A lone tryptophan stands out among the arginines, valines and glycines of the site targeted here, on a PilZ domain-containing protein from Sphingomonas. The binder is a nanobody of 124 residues. All the structures and effects that follow are computed predictions about the interface, and none is measured.

The target sequence: MPTSVMNVRPQARRKIFQLGELCLGDRSLRVHLLDVSEGGARLHCPTVLSVGTAVTLRWQQENWRAVVVWAGSNKCGVRFIAPLAHSSIEALTAPL

The starting nanobody: DVQLVESGGGLVHPGGSLRLSCAASGRTSSIIVTGWFRQAPGKDREFVAAIIWSGGNTYYADSVQGRFTISRDNDKNSVYLQMNSLKPEDTAVYYCAADEDIFLPFNEEDYEYWGRGTQVTVSS

Predicted starting complex, target first:
Amino acid sequence: MPTSVMNVRPQARRKIFQLGELCLGDRSLRVHLLDVSEGGARLHCPTVLSVGTAVTLRWQQENWRAVVVWAGSNKCGVRFIAPLAHSSIEALTAPL
Amino acid sequence: DVQLVESGGGLVHPGGSLRLSCAASGRTSSIIVTGWFRQAPGKDREFVAAIIWSGGNTYYADSVQGRFTISRDNDKNSVYLQMNSLKPEDTAVYYCAADEDIFLPFNEEDYEYWGRGTQVTVSS
Repeated sequence: MPTSVMNVRPQARRKIFQLGELCLGDRSLRVHLLDVSEGGARLHCPTVLSVGTAVTLRWQQENWRAVVVWAGSNKCGVRFIAPLAHSSIEALTAPL
Repeated sequence: DVQLVESGGGLVHPGGSLRLSCAASGRTSSIIVTGWFRQAPGKDREFVAAIIWSGGNTYYADSVQGRFTISRDNDKNSVYLQMNSLKPEDTAVYYCAADEDIFLPFNEEDYEYWGRGTQVTVSS
């Protein structure tokens, strides 16, 4: 058994369907979260966003700072500035 | 199904250059992202570079930024990795990977299709 684990392995992508809000400056957009991992999320977002845009993803009482890493076809991917807590991932993936 | 074949690996001296190619065949119309990963002996596979097929956005690992350039041929199902200023620490098997879906282009778990790899050796 390893005595040292230097890596926090990225959690595998989890498929979800959650209603959230994507905040960018003084605008907010209704989005659906389609996939999540500790490092990022894929969103259904009908507005095309520029890569590199700083955003905050809101879900319930959670606010997660992120950067848009790709966008197109009513979807975008964001990278979280800080990895999501395990409890947040569990909450996002809980039934109903 | 999608098949990926890497080529262009070989032995090169430090400071030299190589150009890797990744040729895709099969159901290639569904591919939207191609990435390069590498694995040195005894190490975990690590991200090198990725390109989004539409729009041409590119991503690079910090260790290769400014030295490697990923590109895609507009008329072909091929992606290239131009590797300049090569160092001994670039020695690895280089893998091409592709996916029909994009999540985080630097995460190897997010790529469904993989080539068999091509060896790059940088040595005096």

Numbering runs sequentially along each chain, with no antibody scheme, and every mutation is in the nanobody. Its CDR3 loop makes most of the starting contacts. Phe103 lies across the target's Arg13, Asp35, Val36, Ser37, Gly40, Ala41 and Arg42, and its backbone hydrogen-bonds to that tryptophan, Trp70. Each step is compared with the working design, the best so far.

## Step 1: Three neighbours in CDR3

What happens with D101N, I102S and F103L? Computed binding goes down. The nanobody's Asp101 starts out salt-bridged to the target's Arg13 and Arg42, while its Ile102 rests on Trp70. The mutations remove a charge, a hydrophobic side chain and the central ring at once, and no reliable pose emerges to separate their effects.

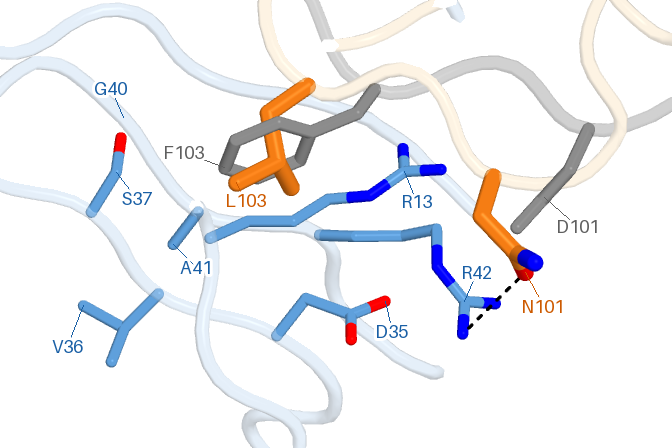
F103L and D101N near the target's Arg13, Asp35 and Arg42, with old side chains gray, new ones orange and target residues blue. Each close-up shows one of several predicted models, with close polar atoms joined by dashes; the text counts only contacts that most of the models share.

## Step 2: Moving the rings

How do D101Y, I102T, F103I and F106L fare? They make a poorer predicted binder, with an uncertain pose. The nanobody gives up both Phe103 and Phe106, which packs on the target's Arg79. Flat rings suit arginine's flat guanidinium group, and aliphatic replacements may cover it less well.

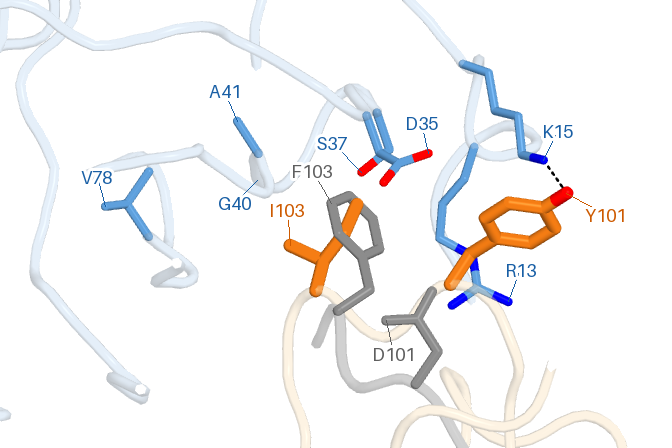
F103I and D101Y beside the target's Arg13, Lys15 and Asp35.

## Step 3: The aspartates

What about D101S, F106V and D110E? Computed binding drops. The nanobody's Asp110 pairs with the target's Arg13, and glutamate keeps that charge on a longer arm. Serine cannot form the salt bridges of Asp101, and valine offers Arg79 little surface. With no dependable pose, any of these could be responsible.

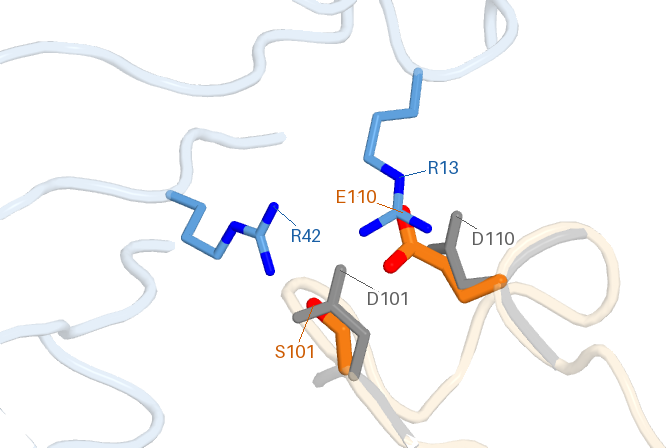
D101S and D110E, overlaid on the earlier pose, with the target's Arg13 and Arg42.

## Step 4: A run of tyrosines

Do F103Y, L104Y, P105Y and D110P help? No, this is a poorer predicted binder, and its placement is unclear. The nanobody's Leu104 lies against the target's Gly39 and Gly40, so close to the backbone that a tyrosine may not fit. Moving a proline from 105 to 110 could also reshape the loop.

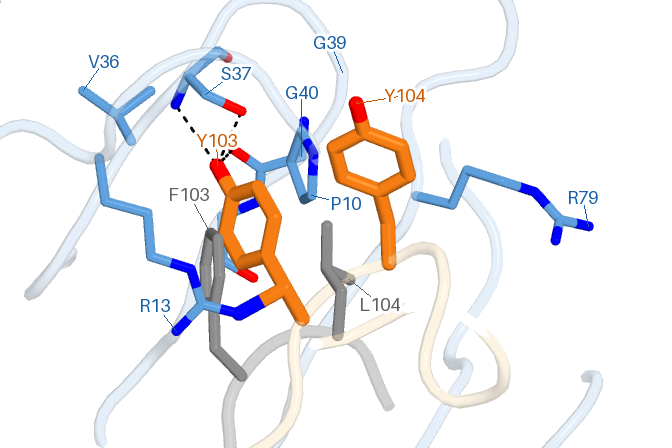
F103Y and L104Y near the target's Arg13, Gly39, Gly40 and Arg79.

## Step 5: Tryptophan at the centre

What follows from F103W, L104Q and D110F? Computed binding falls. The model cannot settle on a pose, but tryptophan may be too broad for the space the nanobody's Phe103 fills. Glutamine also puts a polar group where leucine covers the target's glycines, and the acid facing Arg13 from 110 is gone.

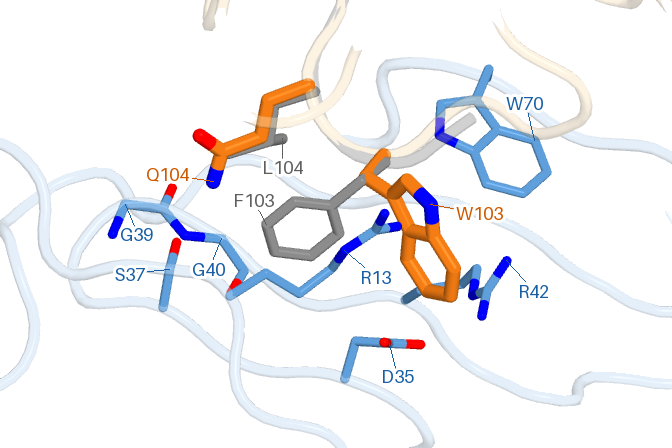
F103W and L104Q, overlaid on the earlier pose, with the target's Arg13, Gly40, Arg42 and Trp70.

## Step 6: Proline and glycine

How does the design take Y59P, F103G and E109D? It becomes a poorer predicted binder, without a trustworthy pose. In CDR2, Tyr59 hydrogen-bonds to the backbone of the target's Val69, which proline's side chain cannot do. Glycine strips away the ring at 103, while the nanobody's Glu109 has no steady contact to lose.

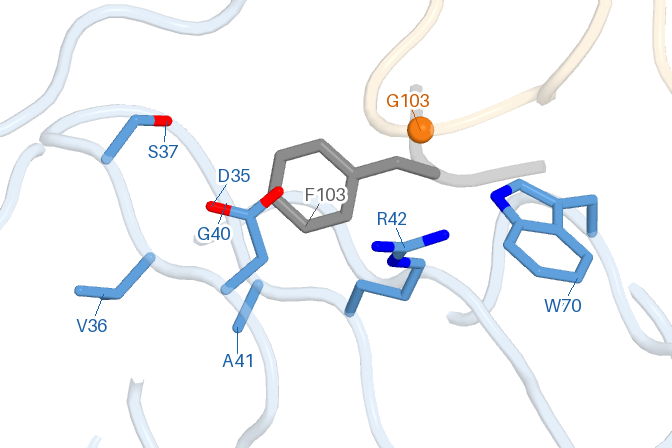
F103G with the target's Asp35, Ser37, Arg42 and Trp70.

## Step 7: Changes in two loops

And N57P, F103Y, L104I and F106R? Computed binding goes down, and the pose is unresolved. The nanobody's Asn57 only grazes the target's Val51, but an arginine at 106 would face Arg79 and might be repelled. Tyrosine may also need more room than Phe103 has. The starting design remains the working design.

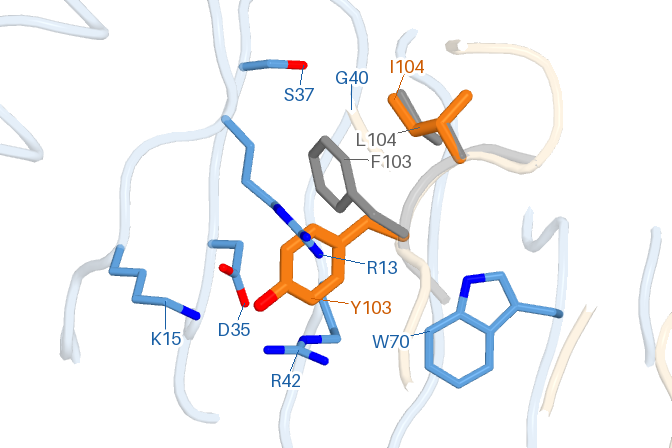
F103Y and L104I, overlaid on the earlier pose, with the target's Arg13, Asp35, Gly40 and Trp70.

## Step 8: A leucine isomer swap

What do W53R and I102L do? They give a better predicted binder. Position 53, in CDR2, has no steady target contact before or after. The nanobody's Leu102 still packs on the target's Trp70 and adds a backbone hydrogen bond to Arg42. Leucine branches farther from the backbone than isoleucine, which may let the loop settle differently, though neither mutation is tested alone. Both enter the working design.

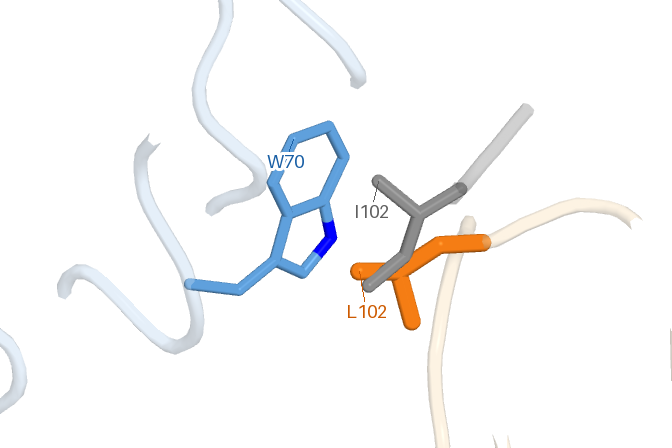
I102L beside the target's Trp70.

## Step 9: Two tryptophans

Can the interface use Y59W, L102W, L104Q and P105L? Computed binding falls sharply, with no convincing pose. The nanobody's Tyr59 both packs on and hydrogen-bonds to the target's Val69, and tryptophan lacks its hydroxyl. A tryptophan at 102 may also crowd the target's Trp70.

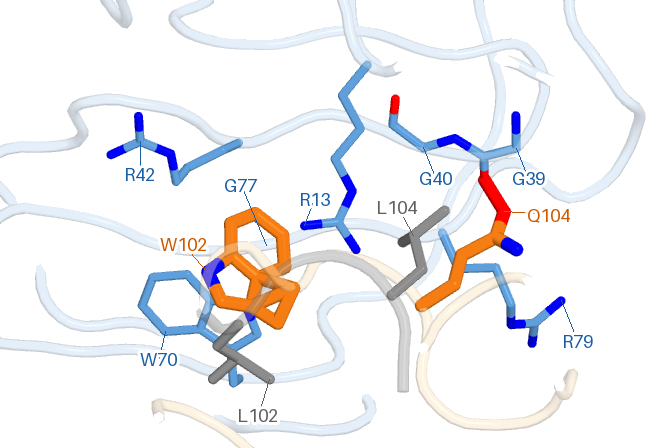
L104Q and L102W near the target's Gly39, Gly40, Arg42 and Trp70.

## Step 10: Redistributing bulk

What comes of I52F, N57S, L102G and N107S? The result is a much poorer predicted binder that the model cannot place. Glycine removes the leucine lying on the target's Trp70 and probably loosens CDR3. The nanobody's Ile52 only brushes Trp70, and enlarging it does not rescue this combination.

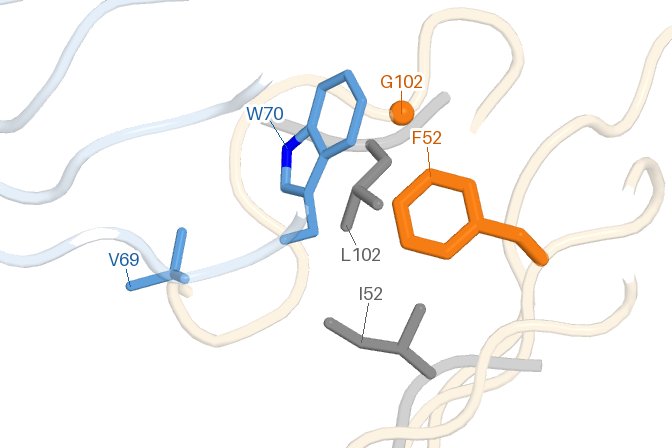
L102G and I52F with the target's Val69 and Trp70.

## Step 11: Along CDR3

How about D99E, L102Q, L104Y and N107I? Computed binding goes down steeply, and the pose is in doubt. The nanobody's Asp99 and Asn107 have no steady contacts. Suspicion therefore falls on the two leucines, whose nonpolar side chains cover the target's Trp70 and Gly40.

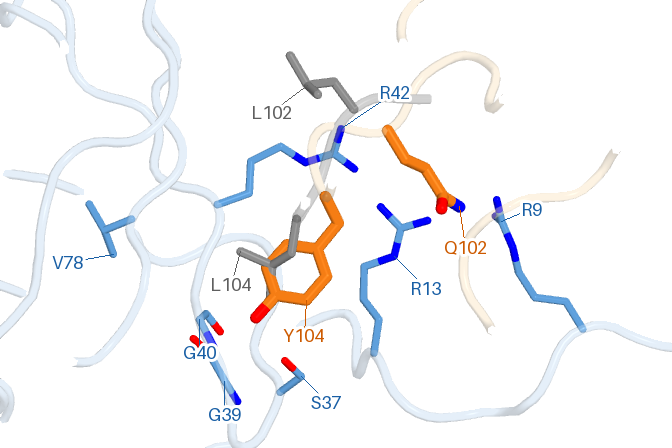
L104Y and L102Q, overlaid on the earlier pose, with the target's Arg13, Gly39, Gly40 and Arg42.

## Step 12: An aromatic pair

What is the effect of I52Y and D101F? This is a far poorer predicted binder. Phenylalanine gives up the salt bridges to the target's Arg13 and Arg42, and tyrosine adds bulk near Trp70. Without a reliable pose, neither ring can be judged by itself.

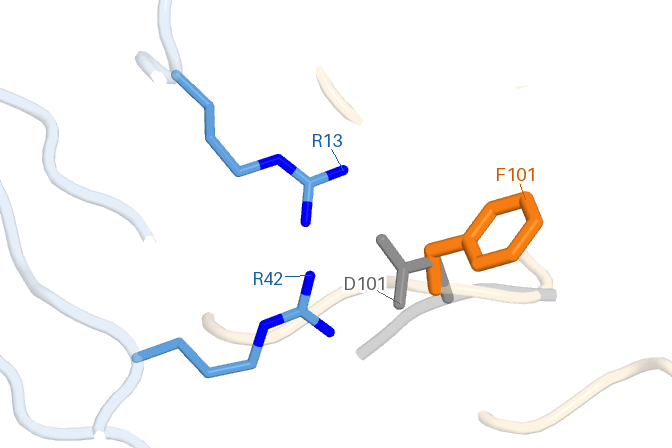
D101F, overlaid on the earlier pose, with the target's Arg13 and Arg42.

## Step 13: A hydroxyl and a charge

Where do Y59M and D101N lead? Computed binding declines, again with an unsettled pose. Methionine could pack on the target's Val69 but cannot reproduce tyrosine's hydrogen bond. Asparagine offers the target's arginines neither a charge nor a broad surface.

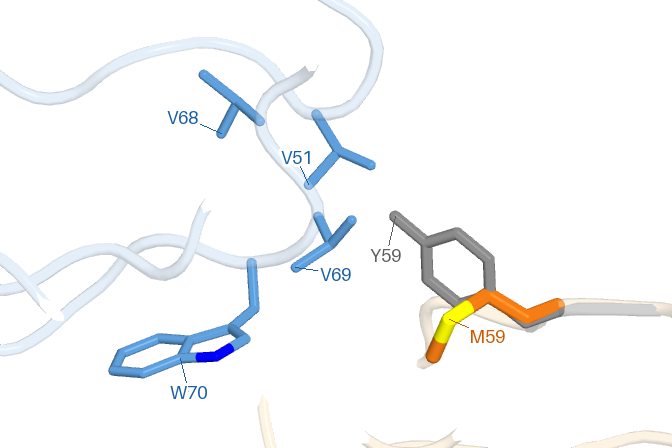
Y59M, overlaid on the earlier pose, with the target's Val51, Val68, Val69 and Trp70.

## Step 14: Charges at the edge

What do I52R, N57Q, L102F and P105E bring? They make a much poorer predicted binder, with no firm placement. The nanobody's Ile52 and Pro105 lightly touch the target's Trp70 and Val69, so charges here may be costly to bury. The ring at 102 might also fit less well than leucine.

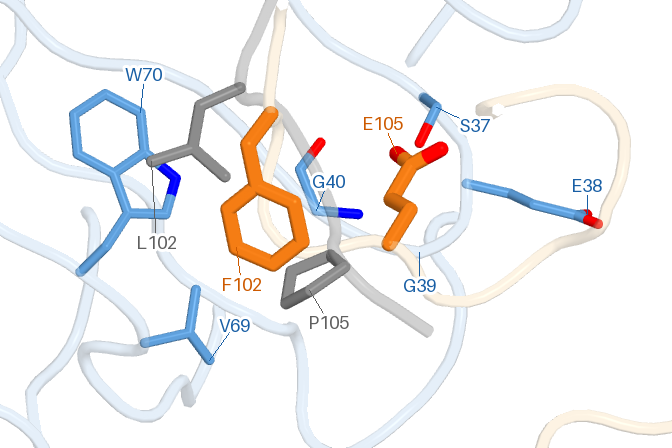
P105E and L102F, overlaid on the earlier pose, with the target's Gly39, Val69 and Trp70.

## Step 15: Phenylalanines in CDR3

How do I32Q, D101F and P105F perform? Computed binding goes up. The nanobody's Phe101 trades salt bridges for packing on the target's Arg13, Asp35 and Arg42. Its Phe105 packs on Val69 and Trp70, where proline only grazed Val69. The added surface plausibly outweighs those salt bridges and Leu102's backbone hydrogen bond, which also disappears.

Position 32, in CDR1, makes no steady contact either way. All three mutations carry forward, including the D101F that accompanies a large loss in step 12.

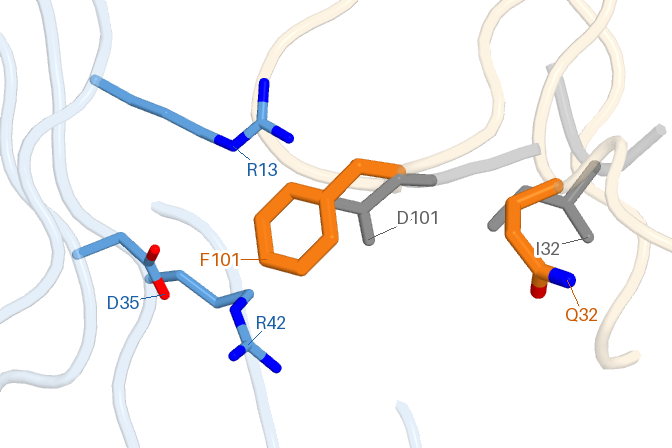
D101F and I32Q, shown with the target's Arg13, Asp35 and Arg42.

## Step 16: Exchanging rings

What happens with N57M, F101Q, F105W and E109W? Computed binding drops a long way, and the pose becomes uncertain. Glutamine removes the new ring from the target's arginines. Tryptophans may crowd position 105, against the target's Val69 and Trp70, and position 109, which skims Arg9 and Pro10.

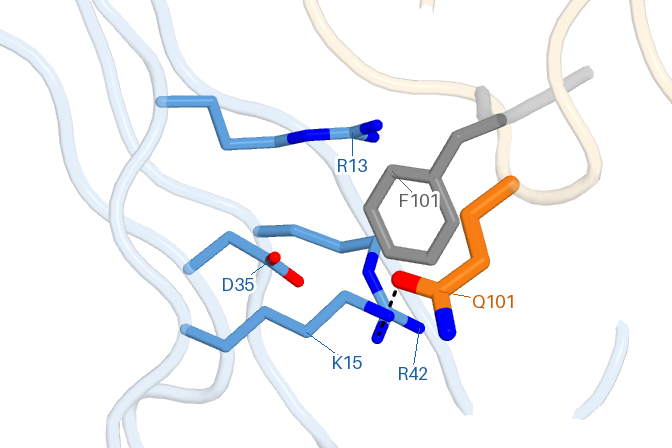
F101Q near the target's Arg13, Lys15, Asp35 and Arg42.

## Step 17: Two peripheral positions

What about I52Y with E112Q? The pair makes a far poorer predicted binder, lacking a dependable pose. Neither nanobody position has a steady target contact in the working design, so the contacts do not explain the loss.

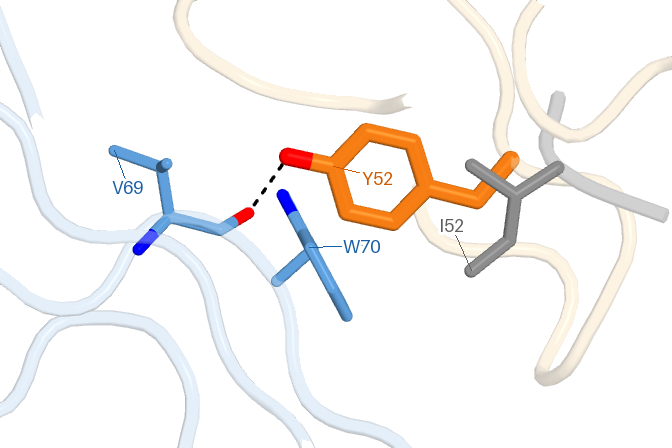
I52Y beside the target's Val69 and Trp70.

## Step 18: All three loops

How do T34M, I52Y, D99E and E109N turn out? They give a much better predicted binder, and all four are kept. The pose shifts, and the nanobody's Tyr52 now packs on the target's Trp70. Its Phe106 leaves Val69 and gains Gly39, while Asn109 lightly touches Arg9, Gln11 and Ala12.

Positions 34 and 99 still make no steady target contact, but they may shape the loops so that the tyrosine fits. That would square with the losses accompanying I52Y in steps 12 and 17, although no mutation here can take the credit alone.

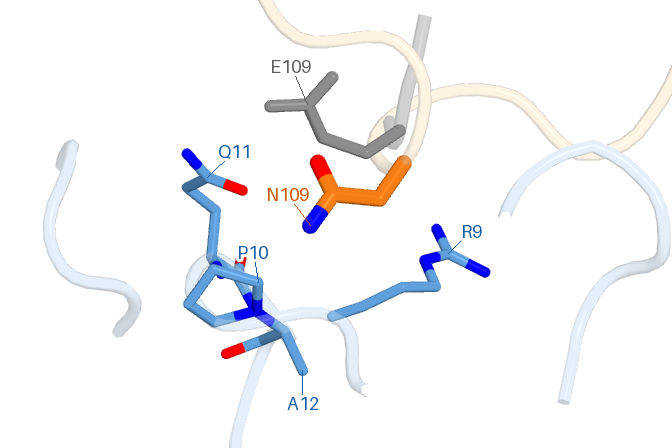
E109N beside the target's Arg9, Pro10, Gln11 and Ala12.

## What the target wants

The design from step 18 is the best overall, a far better predicted binder than the start, with a confidently modelled interface.

Its sequence: DVQLVESGGGLVHPGGSLRLSCAASGRTSSIQVMGWFRQAPGKDREFVAAIYRSGGNTYYADSVQGRFTISRDNDKNSVYLQMNSLKPEDTAVYYCAAEEFLFLFFNENDYEYWGRGTQVTVSS

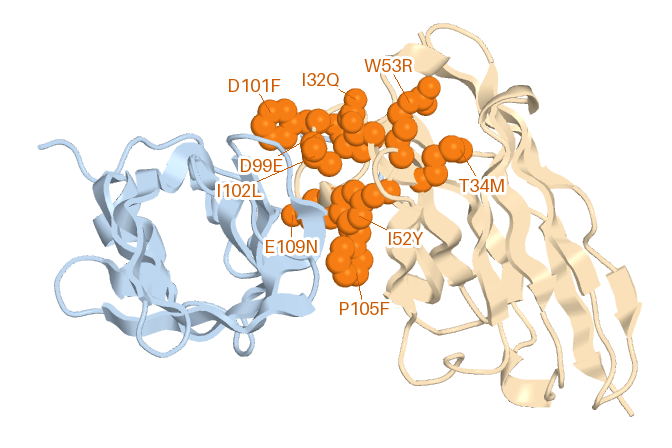
The final complex, with the target pale blue, the nanobody pale orange and side chains that differ from the start as orange spheres.

The predictions favor a hydrophobic, largely aromatic CDR3. At its centre, Phe103 covers the target's strand residues from Asp35 to Arg42 and hydrogen-bonds through its backbone to Trp70. Phe101 lies on Arg13, Asp35 and Arg42, so this arginine-rich patch can take a ring in place of an acid. Leu102 meets Trp70, Leu104 covers Gly39 and Gly40, Phe105 rests on Val69 and Arg79, and Phe106 on Gly39 and Arg79. Asn107 reaches the target's Gln11.

In CDR2, the predictions favor Tyr59 for its hydrogen bond to the target's Val69 backbone, with Asn57 against Val51. Tyr52 on Trp70 is favored only alongside the other mutations of step 18.

They disfavor replacing the nanobody's Tyr59, Phe103, Leu104 or Phe106, putting a glycine, polar residue or ring at 102, and using a neutral polar residue at 101. Those warnings all come from combined mutations with uncertain poses, and as D101F and I52Y show, a mutation that accompanies a loss in one setting can belong to a better predicted binder in another.